Reshaping a minibinder against an oxoglutarate dehydrogenase inhibitor

A phenylalanine on a loop stood out at this site on the oxoglutarate dehydrogenase inhibitor from Anaeromyxobacter. Both helices of a 65-residue minibinder met its ring, with the target's strands close by. All structures and outcomes here were predicted by models, and none was checked at the bench.

The target sequence: MLATFDLAGPAAAPSLVCSFASHLDAFGRVLRLSDGLTIGRADQADLPVDDRGASRLHARIARRQDGAWTITDLGSTNGTFVNGVRVRSAVLRDGDEIRVGAVTAFRFSARGDLRRTALAA

The starting binder: SLSDEEFESLFRPYYKAYERMKGVGLPEEEIAELFEEQMRRQGMSPKEVAAIIERIRRRVAEEAA

Folding the sequences together gives this model.
């Protein structure tokens, strides 16, 4: 029997790590990325943010056809910032800091990419 | 300085954050920088921050053994 399963697909996706939050329960939370992931205060956002400076639907993460990951501001009141710079859209790279809201920040991590660990050996 | 009881109440959320950050491949020095910023903005002095981070590191090493 030949059953092919893509067991490596989800493990290869990068993550957002909550790198700062006013509520300690949120600090260090991790969300593995998928195309179209939304960030915001709304309950239906894929990455909820408990920060009064964040819009209900604040930003969206997308994967381009070339494999790059982007963040796009969805018309937020206070803006989306990457490495301290306000952006409408930006390509994300390992280690980038994203701020949404007054203080809430996330670190973009591609270090969970299976190739990085195997190649370092 | 923090009592043992005060430290234990702070330790659990930071230990959870540490495990998650390690799990996605953040290096130790980057994790330390994030812990320092989080603690500083919550009002801890630089000396208190350094002491707490060192105690967390020690406790993590003990639990890994």
């Amino acid at each position: 029997m030949l059953a092919t399963f893509d067991l490596a697909g989800p493990a290869a996706a990068p993550s957002l790590v909550c790198s700062f939050a006013s509520h300690l329960d949120a600090f260090g939370r991790v969300l593995r990325l998928s195309d179209g992931l939304t960030i915001g205060r709304a309950d239906q956002a894929d990455l909820p943010v408990d920060d009064r400076g964040a819009s209900r639907l604040h930003a969206r993460i997308a994967r381009r056809q070339d494999g790059a990951w982007t963040i796009t501001d969805l018309g937020s009141t206070n803006g989306t910032f990457v490495n301290g710079v306000r952006v409408r859209s930006a390509v994300l790279r390992d280690g980038d800091e994203i701020r949404v809201g007054a203080v809430t920040a996330f670190r973009f991590s591609a270090r969970g990419d299976l190739r990085r660990t195997a190649l370092a050996a | 300085s923090l009592s043992d009881e005060e430290f234990e109440s702070l330790f659990r959320p930071y230990y959870k954050a540490y495990e998650r950050m390690k799990g996605v491949g953040l290096p130790e020095e980057e994790i330390a920088e994030l812990f320092e910023e989080q603690m500083r903005r919550q009002g801890m002095s630089p000396k208190e921050v350094a002491a707490i981070i060192e105690r967390i590191r020690r406790r993590v090493a003990e639990e890994a053994a």

That phenylalanine was target F27, surrounded by binder Y14, A17, M21, L34, F35 and Q38. Each mutant was compared with the parent sequence, meaning the best design up to that point.

The first mutant, A17->V with L34->F, was expected to hurt greatly. Both original residues had rested against target F27, and L34 also met target S19. Two larger side chains may have crowded the ring, but the mutant had no reliable pose to confirm it.

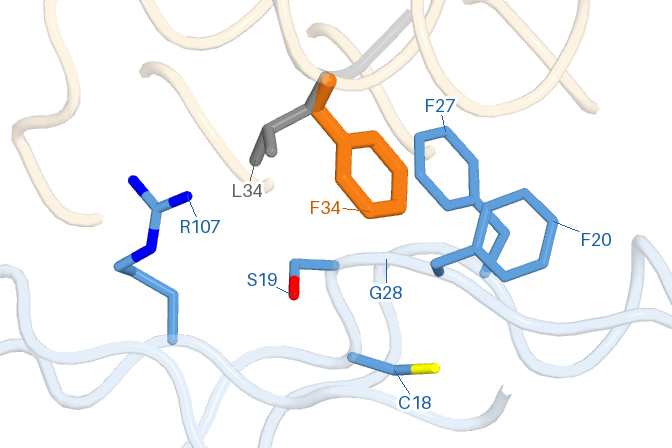
L34->F, laid onto the earlier pose near target S19 and F27, with the old side chain gray, the new one orange and target residues blue. Each close-up shows one of several predicted models, with close polar atoms joined by dashes; the description keeps to bonds found in a majority of the models.

A17->S with V24->K was a far poorer predicted binder. Binder V24 had nestled against target V17 and V30, its backbone hydrogen bonding to target S109 and G112. No dependable pose emerged, though both substitutions plausibly brought polar groups to greasy surfaces.

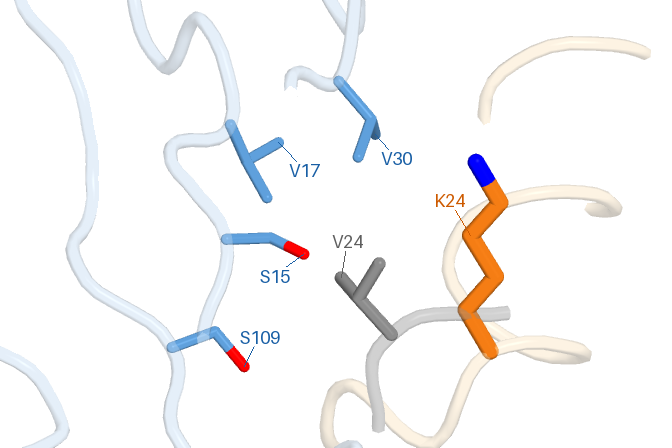
V24->K, laid onto the earlier pose near target V17, V30 and S109.

For E30->R with F35->Y, the predicted effect was strongly negative. Binder E30 had formed salt bridges with target R107 and R111, so an arginine there would probably be repelled. The tyrosine added a hydroxyl to a ring that had touched target F27. The mutant's placement was uncertain.

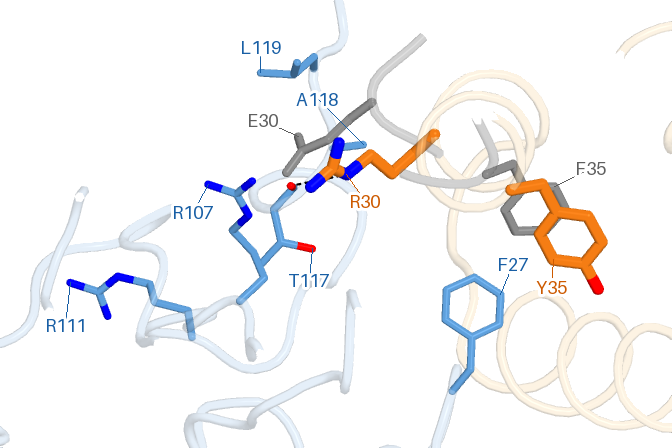
E30->R and F35->Y, with target F27, R107 and R111.

R20->I with L26->Q was computed to be very unfavorable. Binder R20 had leaned on target V30, while L26 only grazed target V17 and S109. With no trustworthy new pose, those modest contacts left the large loss unexplained.

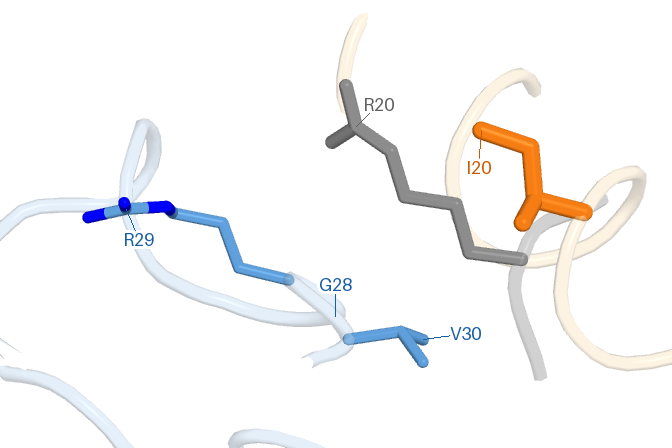
R20->I, laid onto the earlier pose beside target G28, R29 and V30.

Predicted affinity was much lower with A17->E and Q38->P. Binder Q38 had touched target F20, L24 and F27 and hydrogen bonded to the backbone of target A21. Proline cannot supply that side-chain bond and tends to disrupt helices, while glutamate would put a charge against target F27. Either might explain why no convincing pose was found.

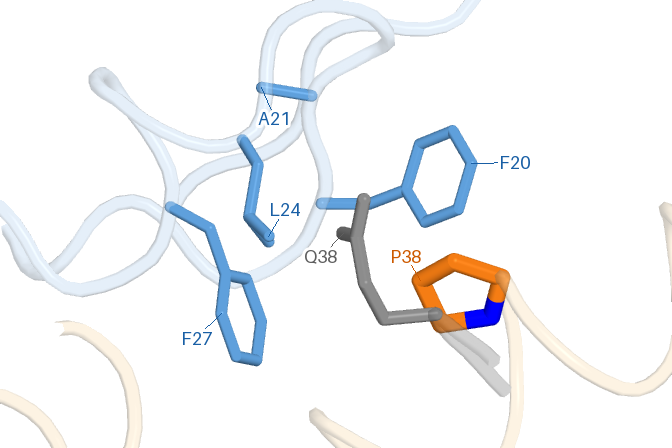
Q38->P, laid onto the earlier pose among target F20, A21, L24 and F27.

A17->G with Q42->W was expected to hurt. Glycine only brushed target F27, where alanine had packed, and tryptophan found no lasting contact where Q42 had skimmed target A21 and S22. Binder R20 gained hydrogen bonds to the target backbone, but V24 lost its bond to target S109. Even alanine's methyl group may have been useful.

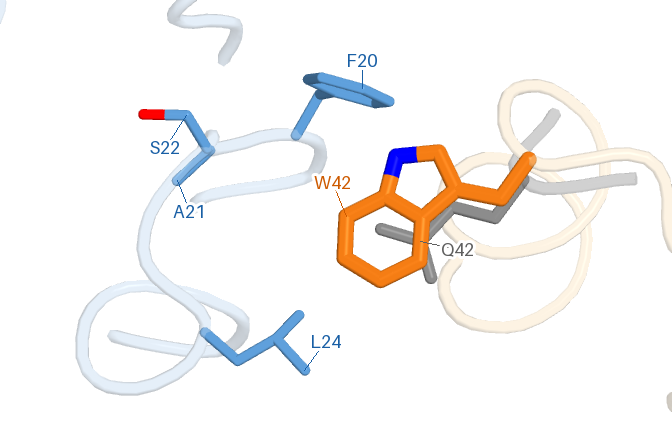
Q42->W near target A21 and S22, with the old binder laid onto the new pose.

P27->V with L34->R made a much poorer predicted binder. The binder's loop proline had lain against target R111, and L34 against target S19 and F27. The new pose was unreliable, but arginine would plausibly sit badly between that ring and the positive target R107.

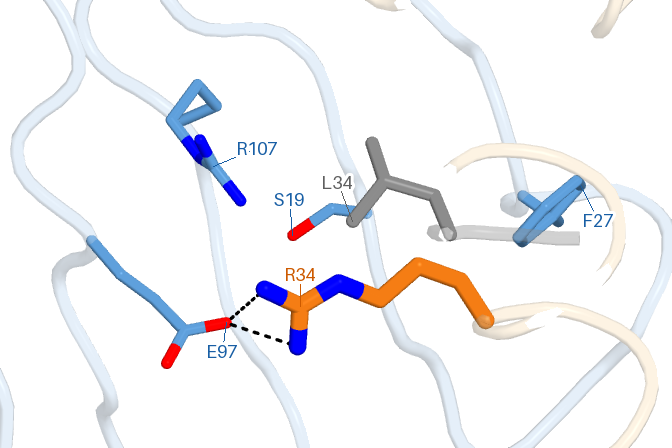
L34->R, with target S19, F27, E97 and R107.

The predicted effect of G23->D with R41->H was positive. Binder G23 had made no steady contact, whereas aspartate formed a salt bridge with target R116 and a backbone hydrogen bond with target D113, despite their like charges. Histidine kept arginine's contact with target F20. The new bonds may have outweighed the packing lost by binder P27 and Q38, though neither substitution was tried alone. Both entered the parent sequence.

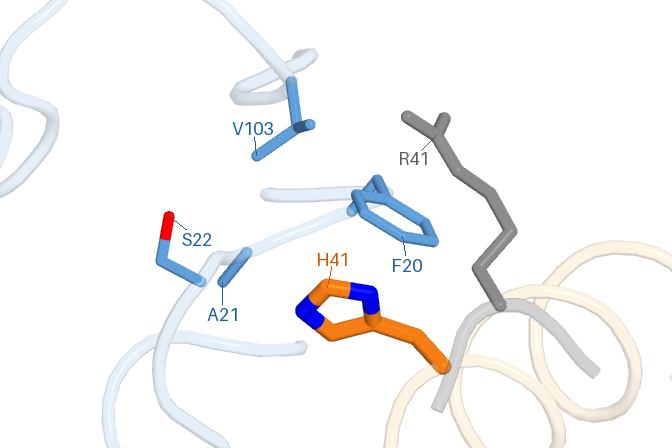
R41->H beside target F20, A21, S22 and V103.

M21->I with E37->W was computed to be unfavorable. Binder M21 had spanned target V17 and F27, but isoleucine met V17 and G28 instead, and binder R20 came away from target V30. Tryptophan touched only target F20, as glutamate had. Methionine's flexible reach probably suited the gap better.

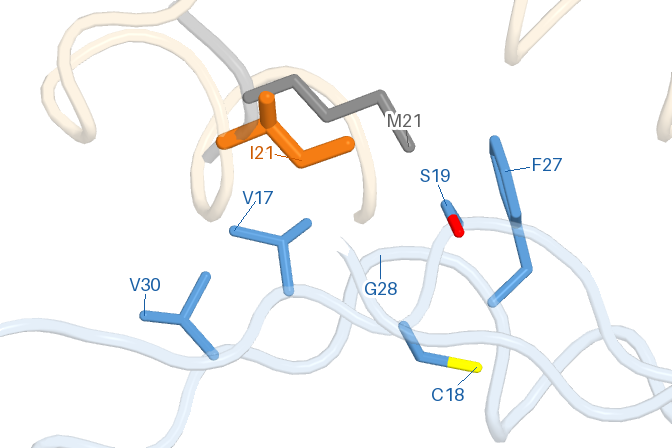
M21->I among target V17, F27, G28 and V30.

With L26->Y and F35->W, predicted affinity was far lower. Tyrosine turned a glancing contact into packing against target V17, R107 and L114, plus a hydrogen bond to R107, and tryptophan stayed on target F27. However, binder V24 lost both its packing and its hydrogen bond with target S109. The bulkier residues may have gained contacts by displacing better ones.

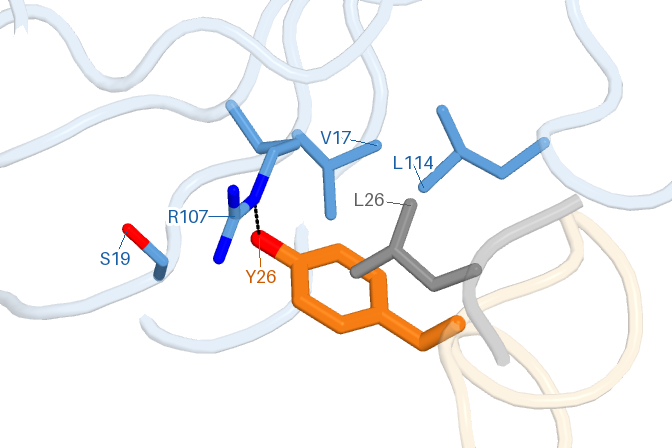
L26->Y, with target V17, R107 and L114.

V24->I with L26->Q was expected to hurt badly. Isoleucine still touched target V17 and V30 but gave up valine's packing and backbone bond with target S109. Glutamine, like leucine before it, made only faint contacts. The fit at binder position 24 may have been tight, although L26->Q had also appeared in an earlier large predicted loss.

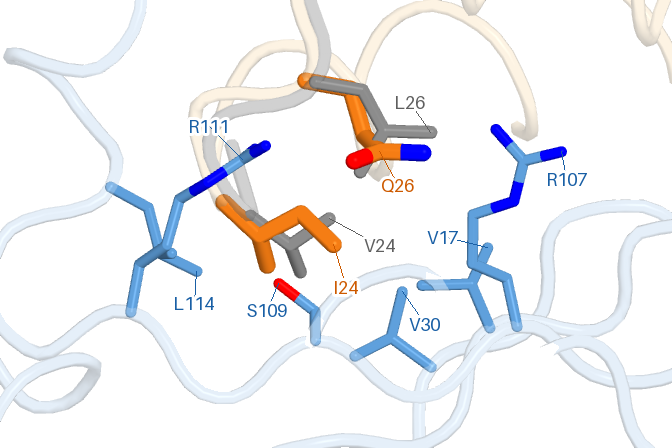
V24->I and L26->Q near target V17, V30, R107 and S109, with the old binder laid onto the new pose.

L26->F with L34->V was a poorer predicted binder. Phenylalanine packed against target V17, R107 and S109, and valine added target R107 to leucine's contacts with S19 and F27. Meanwhile binder M21 left target F27, binder V24 left target V17, and binder E37 came near the like charge of target E97. Again, the disturbance to neighbors seemed to outweigh local gains.

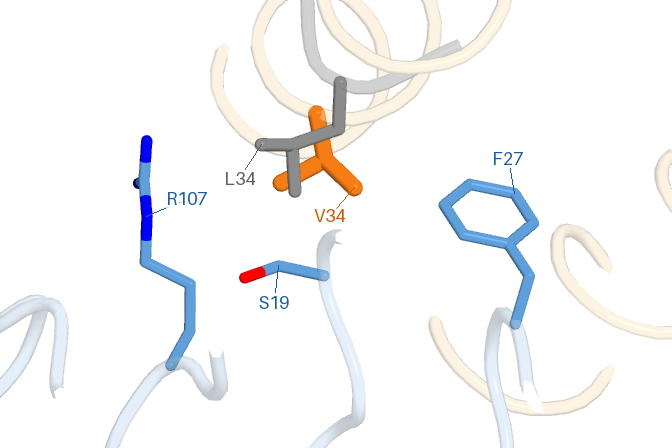
L34->V, with target S19, F27 and R107.

For D23->G with V24->M, the predicted effect was sharply negative. Restoring glycine removed the bonds to target D113 and R116. Methionine kept target V17 and V30 and reached L114, but lost valine's hold on S109. Both losses could have contributed.

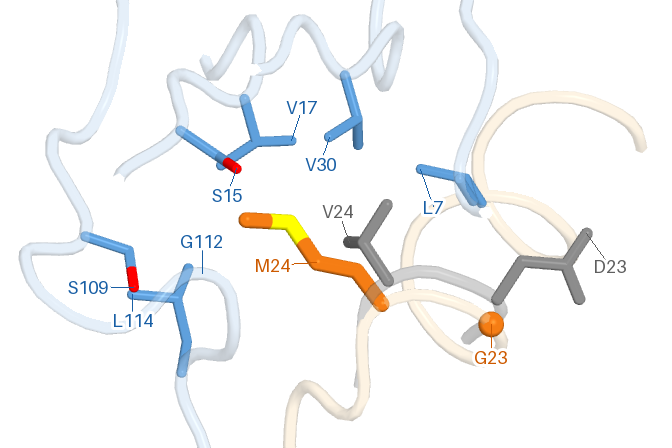
V24->M and D23->G, with target V17, V30, S109 and L114, the old binder laid onto the new pose.

H41->Y with M44->I was computed to be favorable. Tyrosine retained histidine's contact with target F20 and extended to target S22, while neither residue at binder position 44 made steady contact. The larger ring was the likelier cause, though it was not tested separately. The parent sequence took both substitutions.

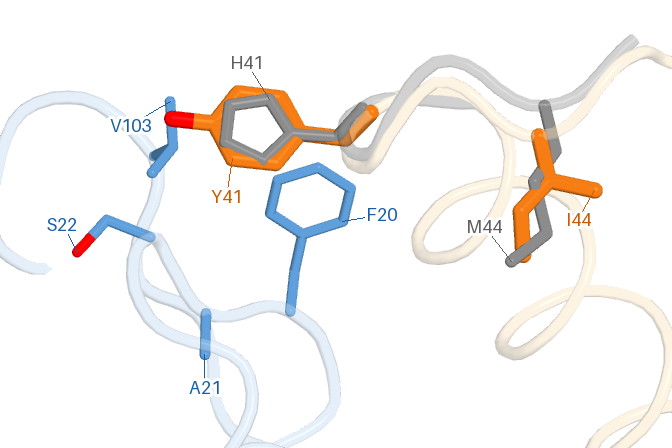
H41->Y and M44->I, with target F20, A21, S22 and V103.

Predicted affinity was higher with R12->Q and F35->I. Binder position 12 had no lasting target contact before or after, and isoleucine packed on target F27 as phenylalanine had. Elsewhere, binder L26 settled onto target V17 and R107, while binder E30 lost its packing against R107. A smaller side chain at 35 may have let the helices seat better, but an indirect effect of Q12 remained possible. Both were carried forward.

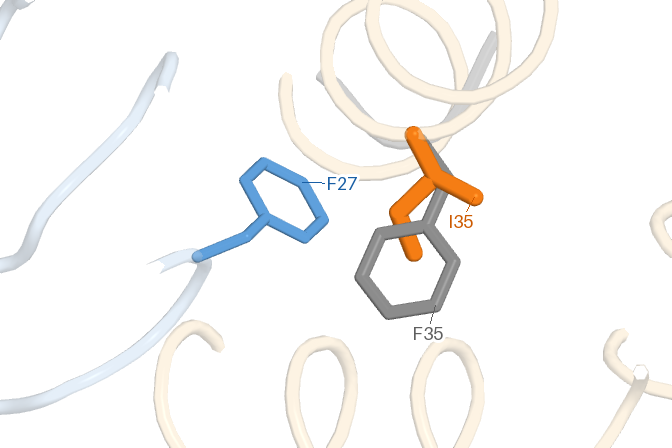
F35->I beside target F27.

V24->Q with Q42->K was expected to hurt. Glutamine kept target V17, V30 and the backbone bond to S109, and added a hydrogen bond to target S15. Lysine turned Q42's light touches into a hydrogen bond to the backbone of target S22. Yet packing on target S109 disappeared, and binder M21 and L26 both left target V17. The new polar bonds apparently did not repay the lost packing.

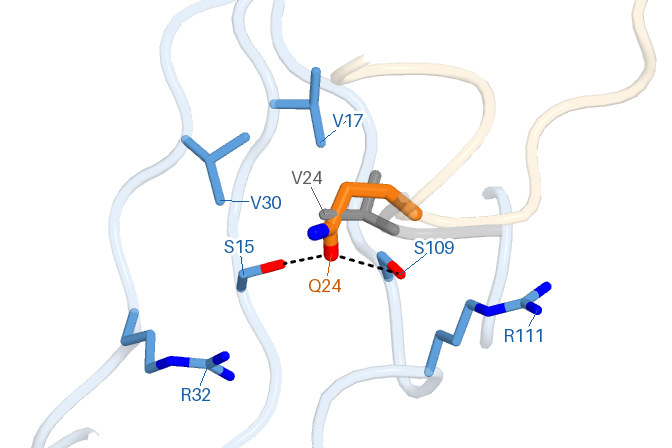
V24->Q among target S15, V17, V30 and S109.

The best design overall carried R12->Q, G23->D, F35->I, R41->Y and M44->I. It was a far better predicted binder than the start, with a confidently modelled interface.

Its sequence: SLSDEEFESLFQPYYKAYERMKDVGLPEEEIAELIEEQMRYQGISPKEVAAIIERIRRRVAEEAA

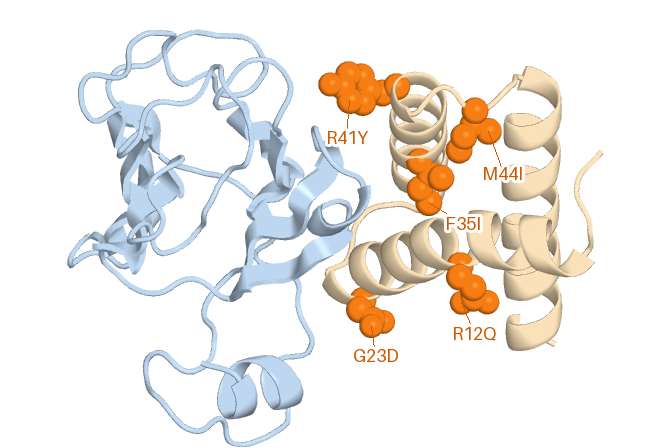
The final complex, with the target pale blue, the binder pale orange and side chains that differ from the start as orange spheres.

The predictions favored a close, mostly nonpolar fit around target F27, supplied by binder Y14, A17, M21 and I35, with P13 and Y14 covering target L24. They favored alanine at 17, flexible methionine at 21, and isoleucine over an aromatic at 35. Along the target's strands, they favored compact valine at binder position 24, against V17, V30 and S109, with leucines at 26 and 34.

At the edges, the models preferred binder E30 paired with target R107, Q38 bonded to the backbone of target A21, and tyrosine at 41 across target F20, S22 and V103. Aspartate at binder position 23 arrived with a predicted gain, though its bonds were not among the final design's contacts.

The predictions argued against bulkier or charged residues beside target F27, a positive charge at binder position 30, proline at 38, and new contacts that pulled the binder off target V17 or S109. Every mutant carried a pair of substitutions, so each single-position preference remains an inference.